Client: The target is acylphosphatase from a candidate division NC10 bacterium: MGDPKSKPDDLVSLEVRVFGRVQGVGFRYFAHDAARRLRLVGYVANVPDGSVRAYAEGPREALMEFLRQMEHGPAGAHVREARSHWGPATGQYTYFGIERAGW

The starting nanobody, numbered sequentially like the target, is: DVQLVESGGGLVQPGGSLRLSCAASESIFRGYWMAWYRQGPGEQRELVAVILADGGTYYADSVKGRFTISRDNAKNMVYLLMSNLRPEDTAVYYCNRYNGGPWGQGTQVTVSS

The predicted pose of the binder on its target:
């Protein structure tokens, strides 16, 4: 059976990579809390290069707000740059987790 | 060990209504986005509606305003209430996780005058 013909345009994924003083400042807790309030699923992880990566799936409008929050970060963080990539939602996550560092 | 069972299909006249049901195992259902798909004669399977674990719903443009997806998390059930049915809605209807597989048998809906 092939893939479905179409997907709702409003269910998407967002990958955000934030750079700056973003590790060791509670950023992953901040991202997790934001994702829970917005009812998103996915993960957040520290990246060995010092950045933080978050991946979330859900309604486009909720992900737009999640991106806005990641661009600001928690108190104590300084986000120098945020890079984002939008894509289709996989539907394979049931919660939003804090993951071990990965590449 | 039955994974997905669709039911409630049938023959109906244009303008009629049907309610489809889907019983899913907990491993397929719990926490996942669930969806109804349909496949008409000679067509590819297409997404009809999605319901998120928290109850948010999304619909293909062709069915908005006519179909309502719902779920009962305690019973691992998904439903599709179809109203104002048209001949174009004739298809085998399948339920699954959003972007999931494998598929059940489906349930046939036939809308004809």
């Amino acid at each position: 059976m092939g893939d479905p013909k179409s997907k709702p345009d409003d269910l998407v994924s967002l990958e955000v990579r934030v750079f700056g003083r973003v590790q060791g400042v509670g950023f992953r807790y901040f991202a997790h809390d934001a994702a829970r309030r917005l009812r998103l699923v996915g993960y957040v992880a520290n990246v060995p290069d010092g950045s933080v990566r978050a991946y979330a799936e859900g309604p486009r409008e909720a992900l737009m707000e999640f991106l806005r929050q990641m661009e600001h970060g928690p108190a104590g963080a300084h986000v120098r740059e945020a890079r984002s990539h939008w894509g289709p939602a996989t539907g394979q996550y049931t919660y939003f987790g804090i993951e071990r560092a990965g590449w | 060990d039955v994974q997905l069972v669709e039911s409630g299909g049938g023959l109906v006249q244009p303008g009629g209504s049907l309610r489809l049901s889907c019983a899913a195992s907990e491993s397929i259902f719990r926490g996942y986005w669930m969806a109804w798909y349909r496949q008409g004669p000679g067509e590819q399977r297409e997404l009809v509606a999605v319901i998120l674990a928290d109850g948010g719903t999304y619909y293909a443009d062709s069915v908005k305003g006519r179909f309502t997806i719902s779920r009962d998390n305690a019973k691992n059930m998904v439903y599709l209430l179809m109203s104002n049915l048209r001949p174009e809605d004739t298809a085998v209807y399948y339920c699954n996780r959003y972007n999931g597989g494998p598929w059940g048998q489906g349930t046939q809906v036939t809308v004809s005058s």

Consultant: All structures and binding outcomes here are computed predictions, not assay measurements.

Client: The binder's Y58, in CDR2, rests against the target's P8, D10, L11 and P59. Assess whether Y58T damages binding.

Consultant: It does; predicted binding suffers, and the mutant has no reliable pose. A small, polar side chain probably suits this leucine and proline surface poorly. The starting design remains the incumbent.

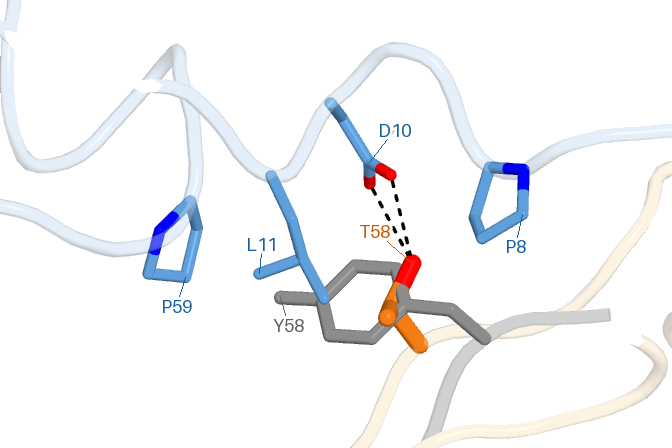
Y58T by target P8, D10, L11 and P59, with the old side chain gray, the new one orange and target residues blue. In every panel, a dashed line is a polar contact in that particular model; the text goes by what most predictions agree on, which may be fewer bonds.

Client: Nearby, L52 touches the target's L11 and P59. So if I introduce L52N, does binding go down?

Consultant: Yes, it drops sharply in the prediction, leaving no dependable placement. Asparagine is about leucine's size, but its amide probably loses water without finding hydrogen-bond partners on those nonpolar side chains.

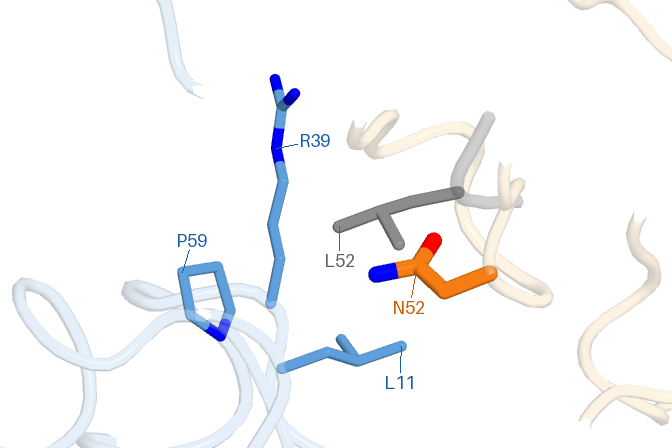
L52N by target L11, R39 and P59.

Client: Consider W33P with Y58W. In CDR1, W33 lies against target L11, E57, G58, A89 and G91, while Y58 covers the patch around P8. Does the pair raise, lower, or preserve binding?

Consultant: It lowers predicted binding greatly, and the pose is uncertain. Proline removes a broad ring and constrains the backbone, while tryptophan at 58 adds bulk. Either could be responsible.

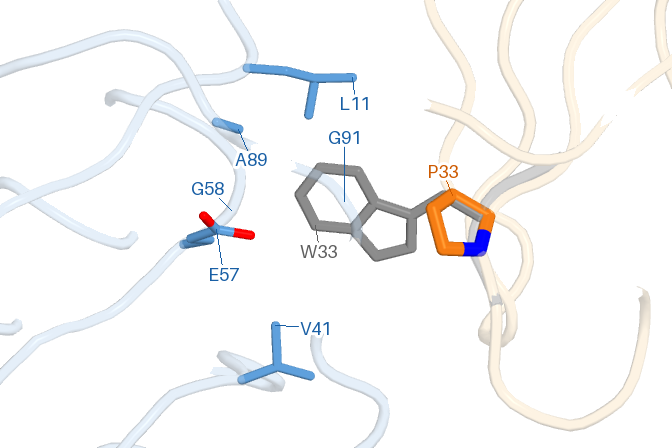
W33P overlaid on the earlier pose, by target L11, E57, G58 and A89.

Client: In CDR3, R97 grazes target Q92, and Y98 brushes P8, L11 and A89 through Q92. Assess whether R97H with Y98I damages binding.

Consultant: It does; modelled binding suffers badly, with no convincing pose. Such light contacts don't explain so large a loss. One or both residues may help shape the loop.

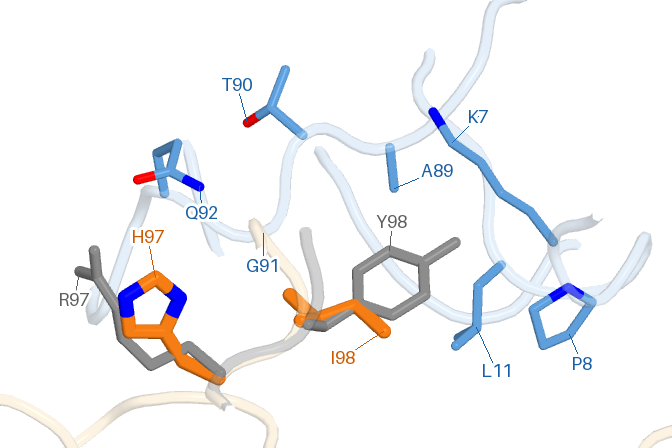
R97H and Y98I overlaid on the earlier pose, by target P8, L11, T90 and Q92.

Client: N99, also in CDR3, hydrogen-bonds to the target backbone at A89 and T90. So if I introduce N99S, does binding go down?

Consultant: No, it is predicted to go up. Serine gives up those bonds and sits against target G91. The shorter side chain may let the loops settle together more comfortably. This mutant becomes the incumbent.

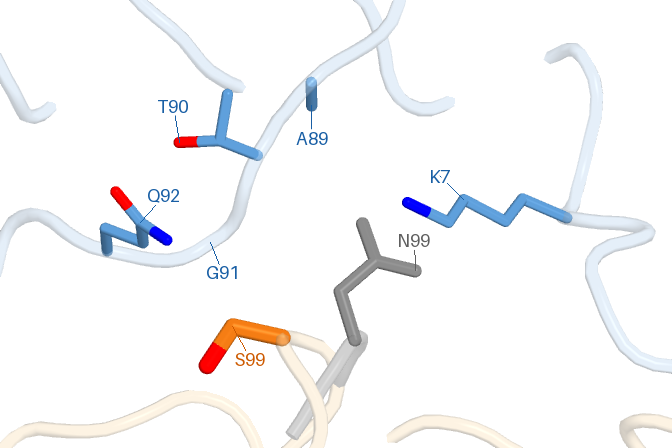
N99S by target A89, T90 and G91.

Client: Consider W33F with G55F. W33 spans the target from L11 to G91 across the surface, while G55 in CDR2 has no lasting contact. What happens to binding?

Consultant: The pair lowers it steeply in the prediction, and no clear pose emerges. The smaller ring may cover too little, or replacing glycine may strain CDR2; this mutant can't separate the two.

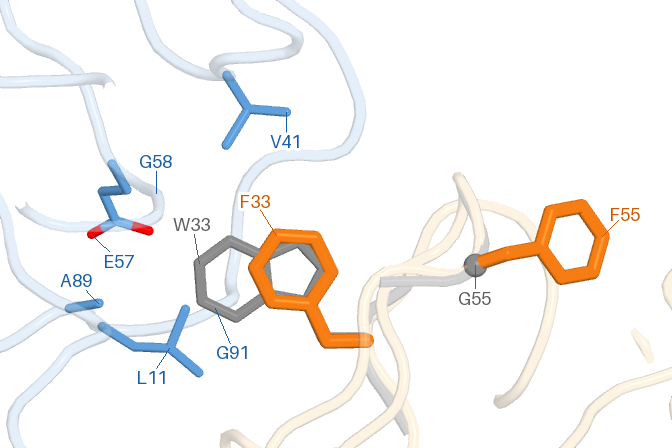
W33F and G55F overlaid on the earlier pose, by target L11, E57, G58 and A89.

Client: Assess whether W33F alone damages binding, changing just that ring against target L11, E57, G58, A89 and G91.

Consultant: It does; predicted binding suffers heavily, again without a trustworthy pose. So the loss doesn't require G55F. Aromatic character seems insufficient here, and tryptophan's larger, fused ring probably matters.

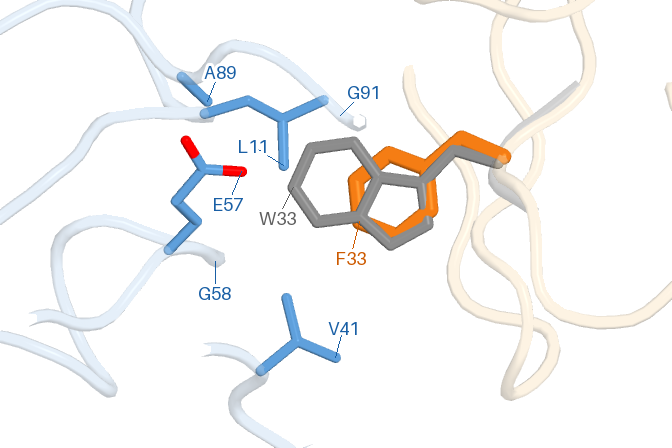
W33F overlaid on the earlier pose, by target L11, E57, G58 and A89.

Client: Y32 in CDR1 leans on target Q92 and T94. So if I introduce Y32R, does binding go down?

Consultant: Yes, computed binding drops. Arginine still touches T94 and hydrogen-bonds to the Q92 backbone, but the binder's Y98 loses its contact with target L11. The new bond apparently doesn't make up for the lost packing.

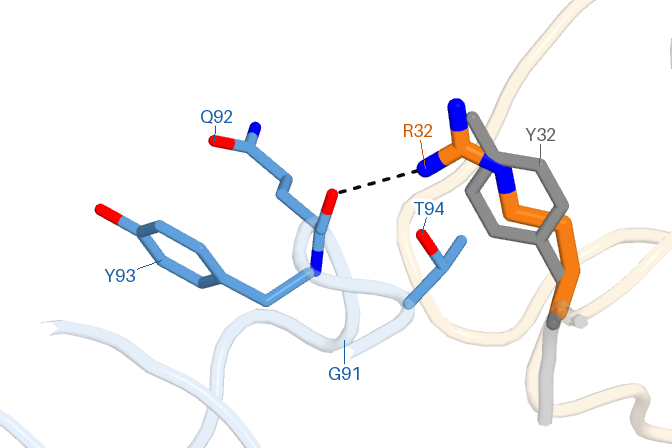
Y32R by target G91, Q92, Y93 and T94.

Client: Consider G31T, where the CDR1 glycine only skims target Y93 and T94. Does it raise, lower, or preserve binding?

Consultant: It lowers predicted binding, even though threonine now presses against T94. The contacts don't explain that; perhaps the loop benefits from glycine's backbone freedom.

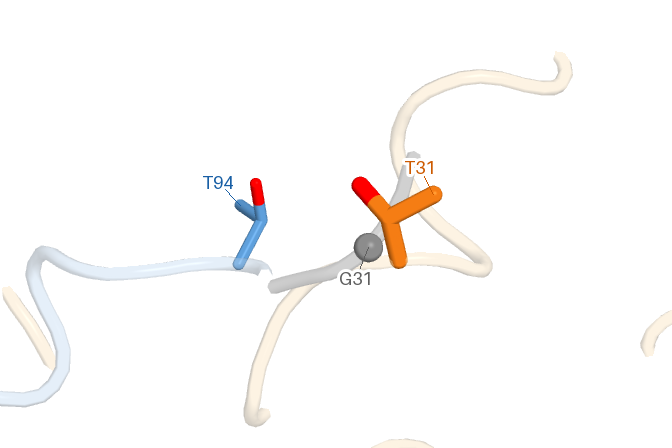
G31T by target T94.

Client: Y32 meets target Q92 and T94, and V50, at the base of CDR2, meets L11. Assess whether Y32L with V50S damages binding.

Consultant: It does; expected binding suffers severely, and the placement is unreliable. Leucine removes a flat ring, and serine puts a hydroxyl beside the nonpolar L11. Both are plausible costs, with their shares unknown.

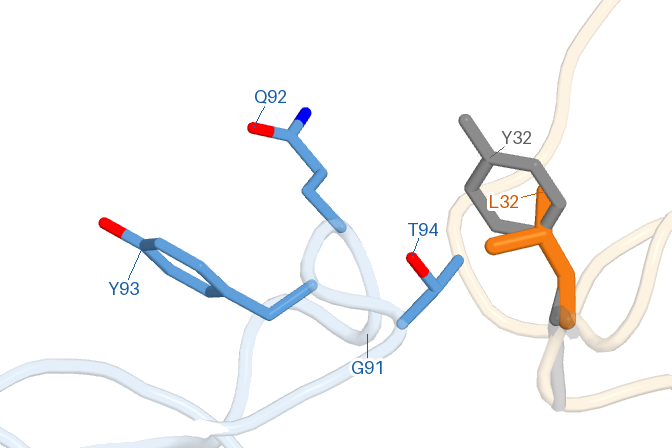
Y32L overlaid on the earlier pose, by target G91, Q92, Y93 and T94.

Client: Back to G31 and its faint contact with target Y93 and T94. If I introduce G31F, does binding go down?

Consultant: Yes, it drops in the prediction. Phenylalanine reaches T94, as threonine did. Since such different side chains both lose, the likely problem is giving up glycine itself.

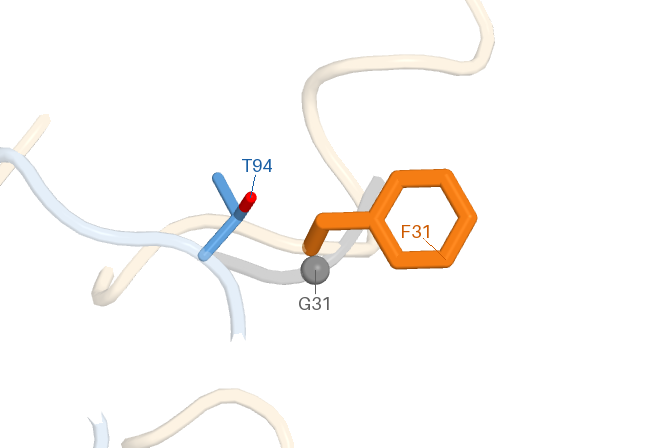
G31F by target T94.

Client: Consider Y98I alone. In the incumbent, Y98 sits against target L11 and T90. Does it raise, lower, or preserve binding?

Consultant: It lowers modelled binding greatly, with no settled pose, even though R97 is intact. Isoleucine is hydrophobic, but its branched shape probably can't bridge L11 and T90 as a flat ring does.

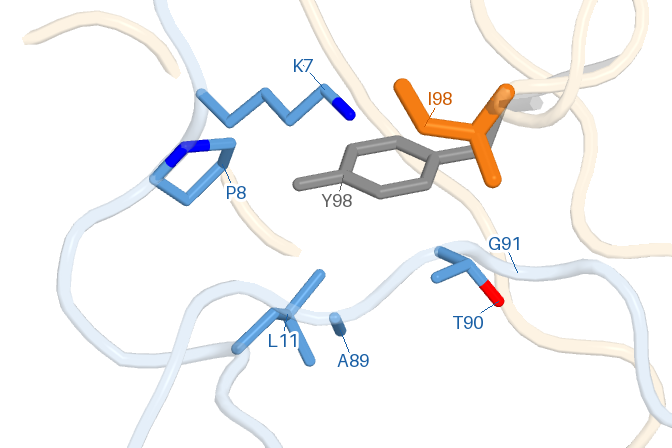
Y98I overlaid on the earlier pose, by target L11, A89 and T90.

Client: D54 in CDR2 packs against target R39 and forms a salt bridge with it, while Y98 touches L11 and T90. Assess whether D54T with Y98F damages binding.

Consultant: It does; predicted binding suffers. Threonine hardly reaches R39, and phenylalanine contacts A89 and T90 but no longer L11. Weaker contact with either R39 or L11 could explain it.

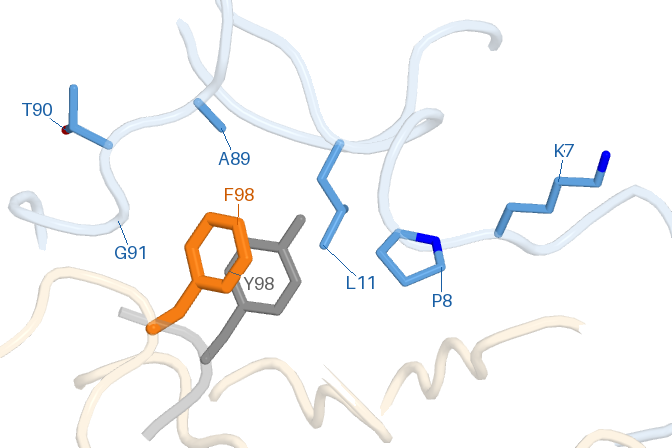
Y98F by target L11, A89 and T90.

Client: Y58 now contacts target P8, L11 and P59, and S99 contacts G91. So if I introduce Y58R with S99K, does binding go down?

Consultant: Yes, the prediction drops steeply and offers no credible pose. Arginine brings charge to a nonpolar patch, and lysine may crowd the loop around G91. Neither can be singled out.

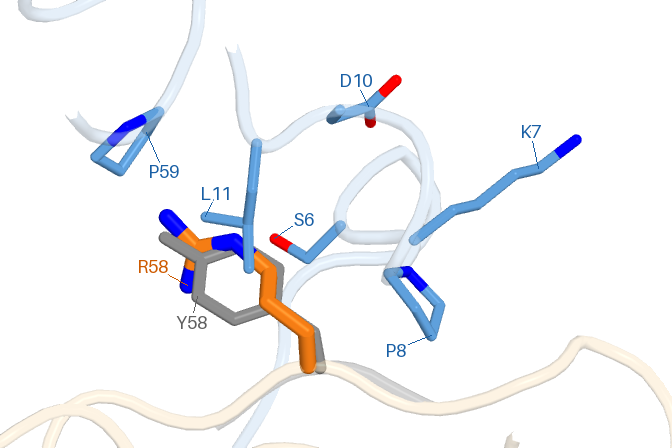
Y58R by target P8, D10, L11 and P59.

Client: Consider Y58I with S99N, altering those same contacts with target P8, L11, P59 and G91. Does that raise, lower, or preserve binding?

Consultant: It lowers predicted binding by a large margin. Isoleucine keeps only L11, and asparagine regains a bond to the A89 backbone. Undoing the helpful N99S probably contributes, so isoleucine's own effect is unclear.

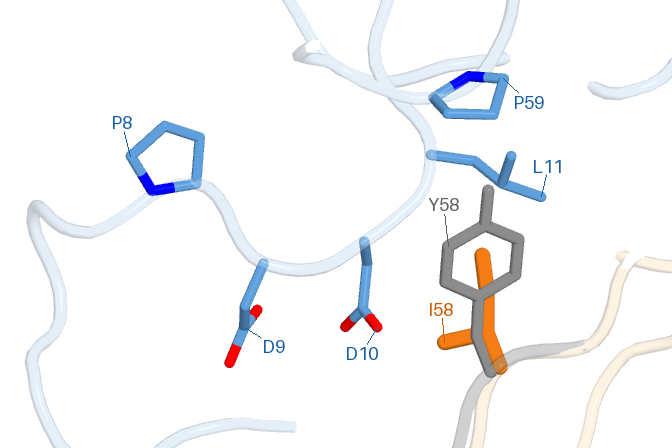
Y58I by target P8, D10, L11 and P59.

Client: W33 and V50 both touch target L11, with W33 also covering E57, G58, A89 and G91. Assess whether W33K with V50L damages binding.

Consultant: It does; computed binding suffers badly, and the pose is doubtful. Losing tryptophan could be enough, given W33F, so this says little about leucine at 50.

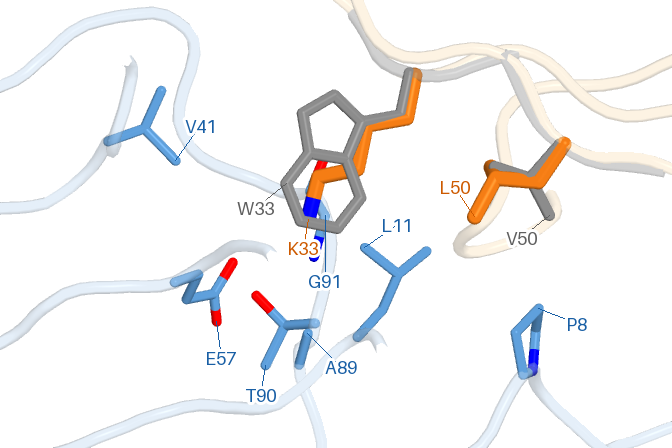
W33K and V50L overlaid on the earlier pose, by target L11, E57, A89 and G91.

Client: Y98 bridges target L11 and T90. So if I introduce Y98Q, does binding go down?

Consultant: Yes, predicted binding falls a long way, with no secure placement. A flexible, polar side chain fares poorly here, as the branched, nonpolar one did, which suggests the ring matters.

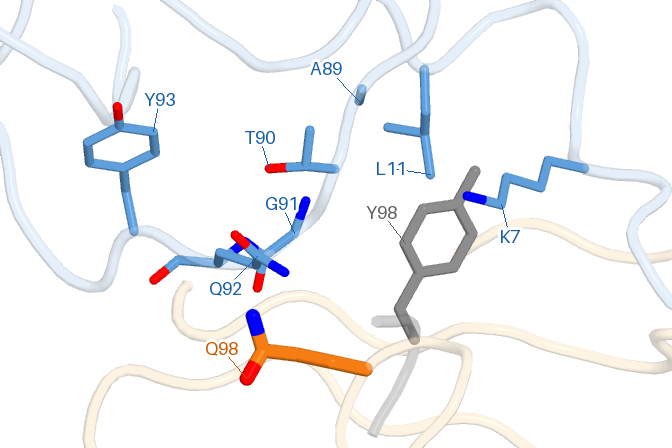
Y98Q overlaid on the earlier pose, by target L11, A89 and T90.

Client: Consider D54Y with Y58V. D54 has its salt bridge to target R39, and Y58 lies on P8, L11 and P59. Does the pair raise, lower, or preserve binding?

Consultant: It raises predicted binding, and this mutant becomes the incumbent. Tyrosine loses the salt bridge but packs against R39, plausibly helped by the attraction between an aromatic ring and a positive charge. Valine keeps P8 and L11; it resembles threonine in shape but lacks the hydroxyl, which may suit this patch. Neither mutation can take the credit alone.

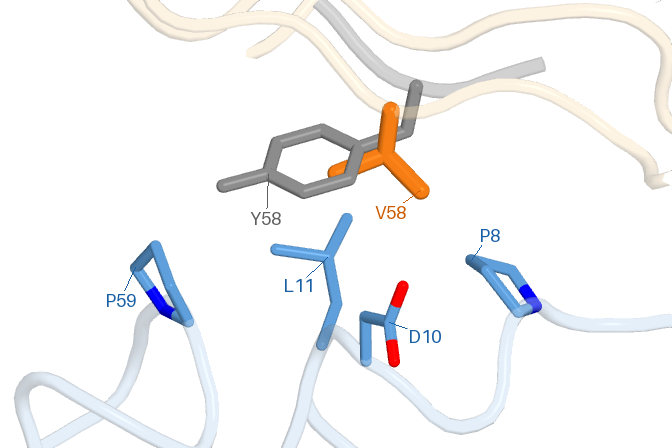
Y58V by target P8, D10, L11 and P59.

Client: Which design comes out best?

Consultant: The one carrying N99S, D54Y and Y58V. It is predicted to bind far better than the start, with moderate confidence in the interface: DVQLVESGGGLVQPGGSLRLSCAASESIFRGYWMAWYRQGPGEQRELVAVILAYGGTVYADSVKGRFTISRDNAKNMVYLLMSNLRPEDTAVYYCNRYSGGPWGQGTQVTVSS

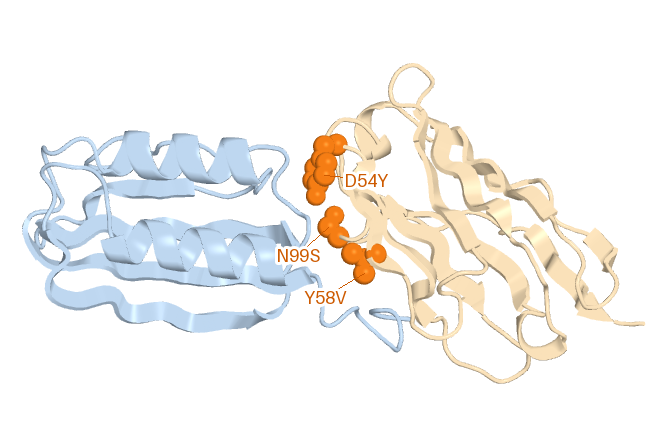
The final complex, with the target pale blue, the binder pale orange and changed side chains as orange spheres.

Client: What does this target want from a binder?

Consultant: The predictions favor nonpolar cover around target L11, supplied by the binder's W33, V50, L52, V58 and Y98. The clearest preferences are tryptophan at 33, leucine over asparagine at 52, and a ring at 98, where tyrosine is the best supported.

Along the target's loop from G91 to T94, they favor serine over asparagine at binder position 99, tyrosine at 32 and glycine at 31. Target R39 accepts tyrosine at 54 in place of a salt bridge, at least alongside valine at 58. Framework residues Y37, R45 and L47 also meet the target's N-terminal stretch, though their importance is untested.

The predictions argue against shrinking W33, putting polar side chains beside L11, and pursuing extra contacts or hydrogen bonds at the expense of existing packing.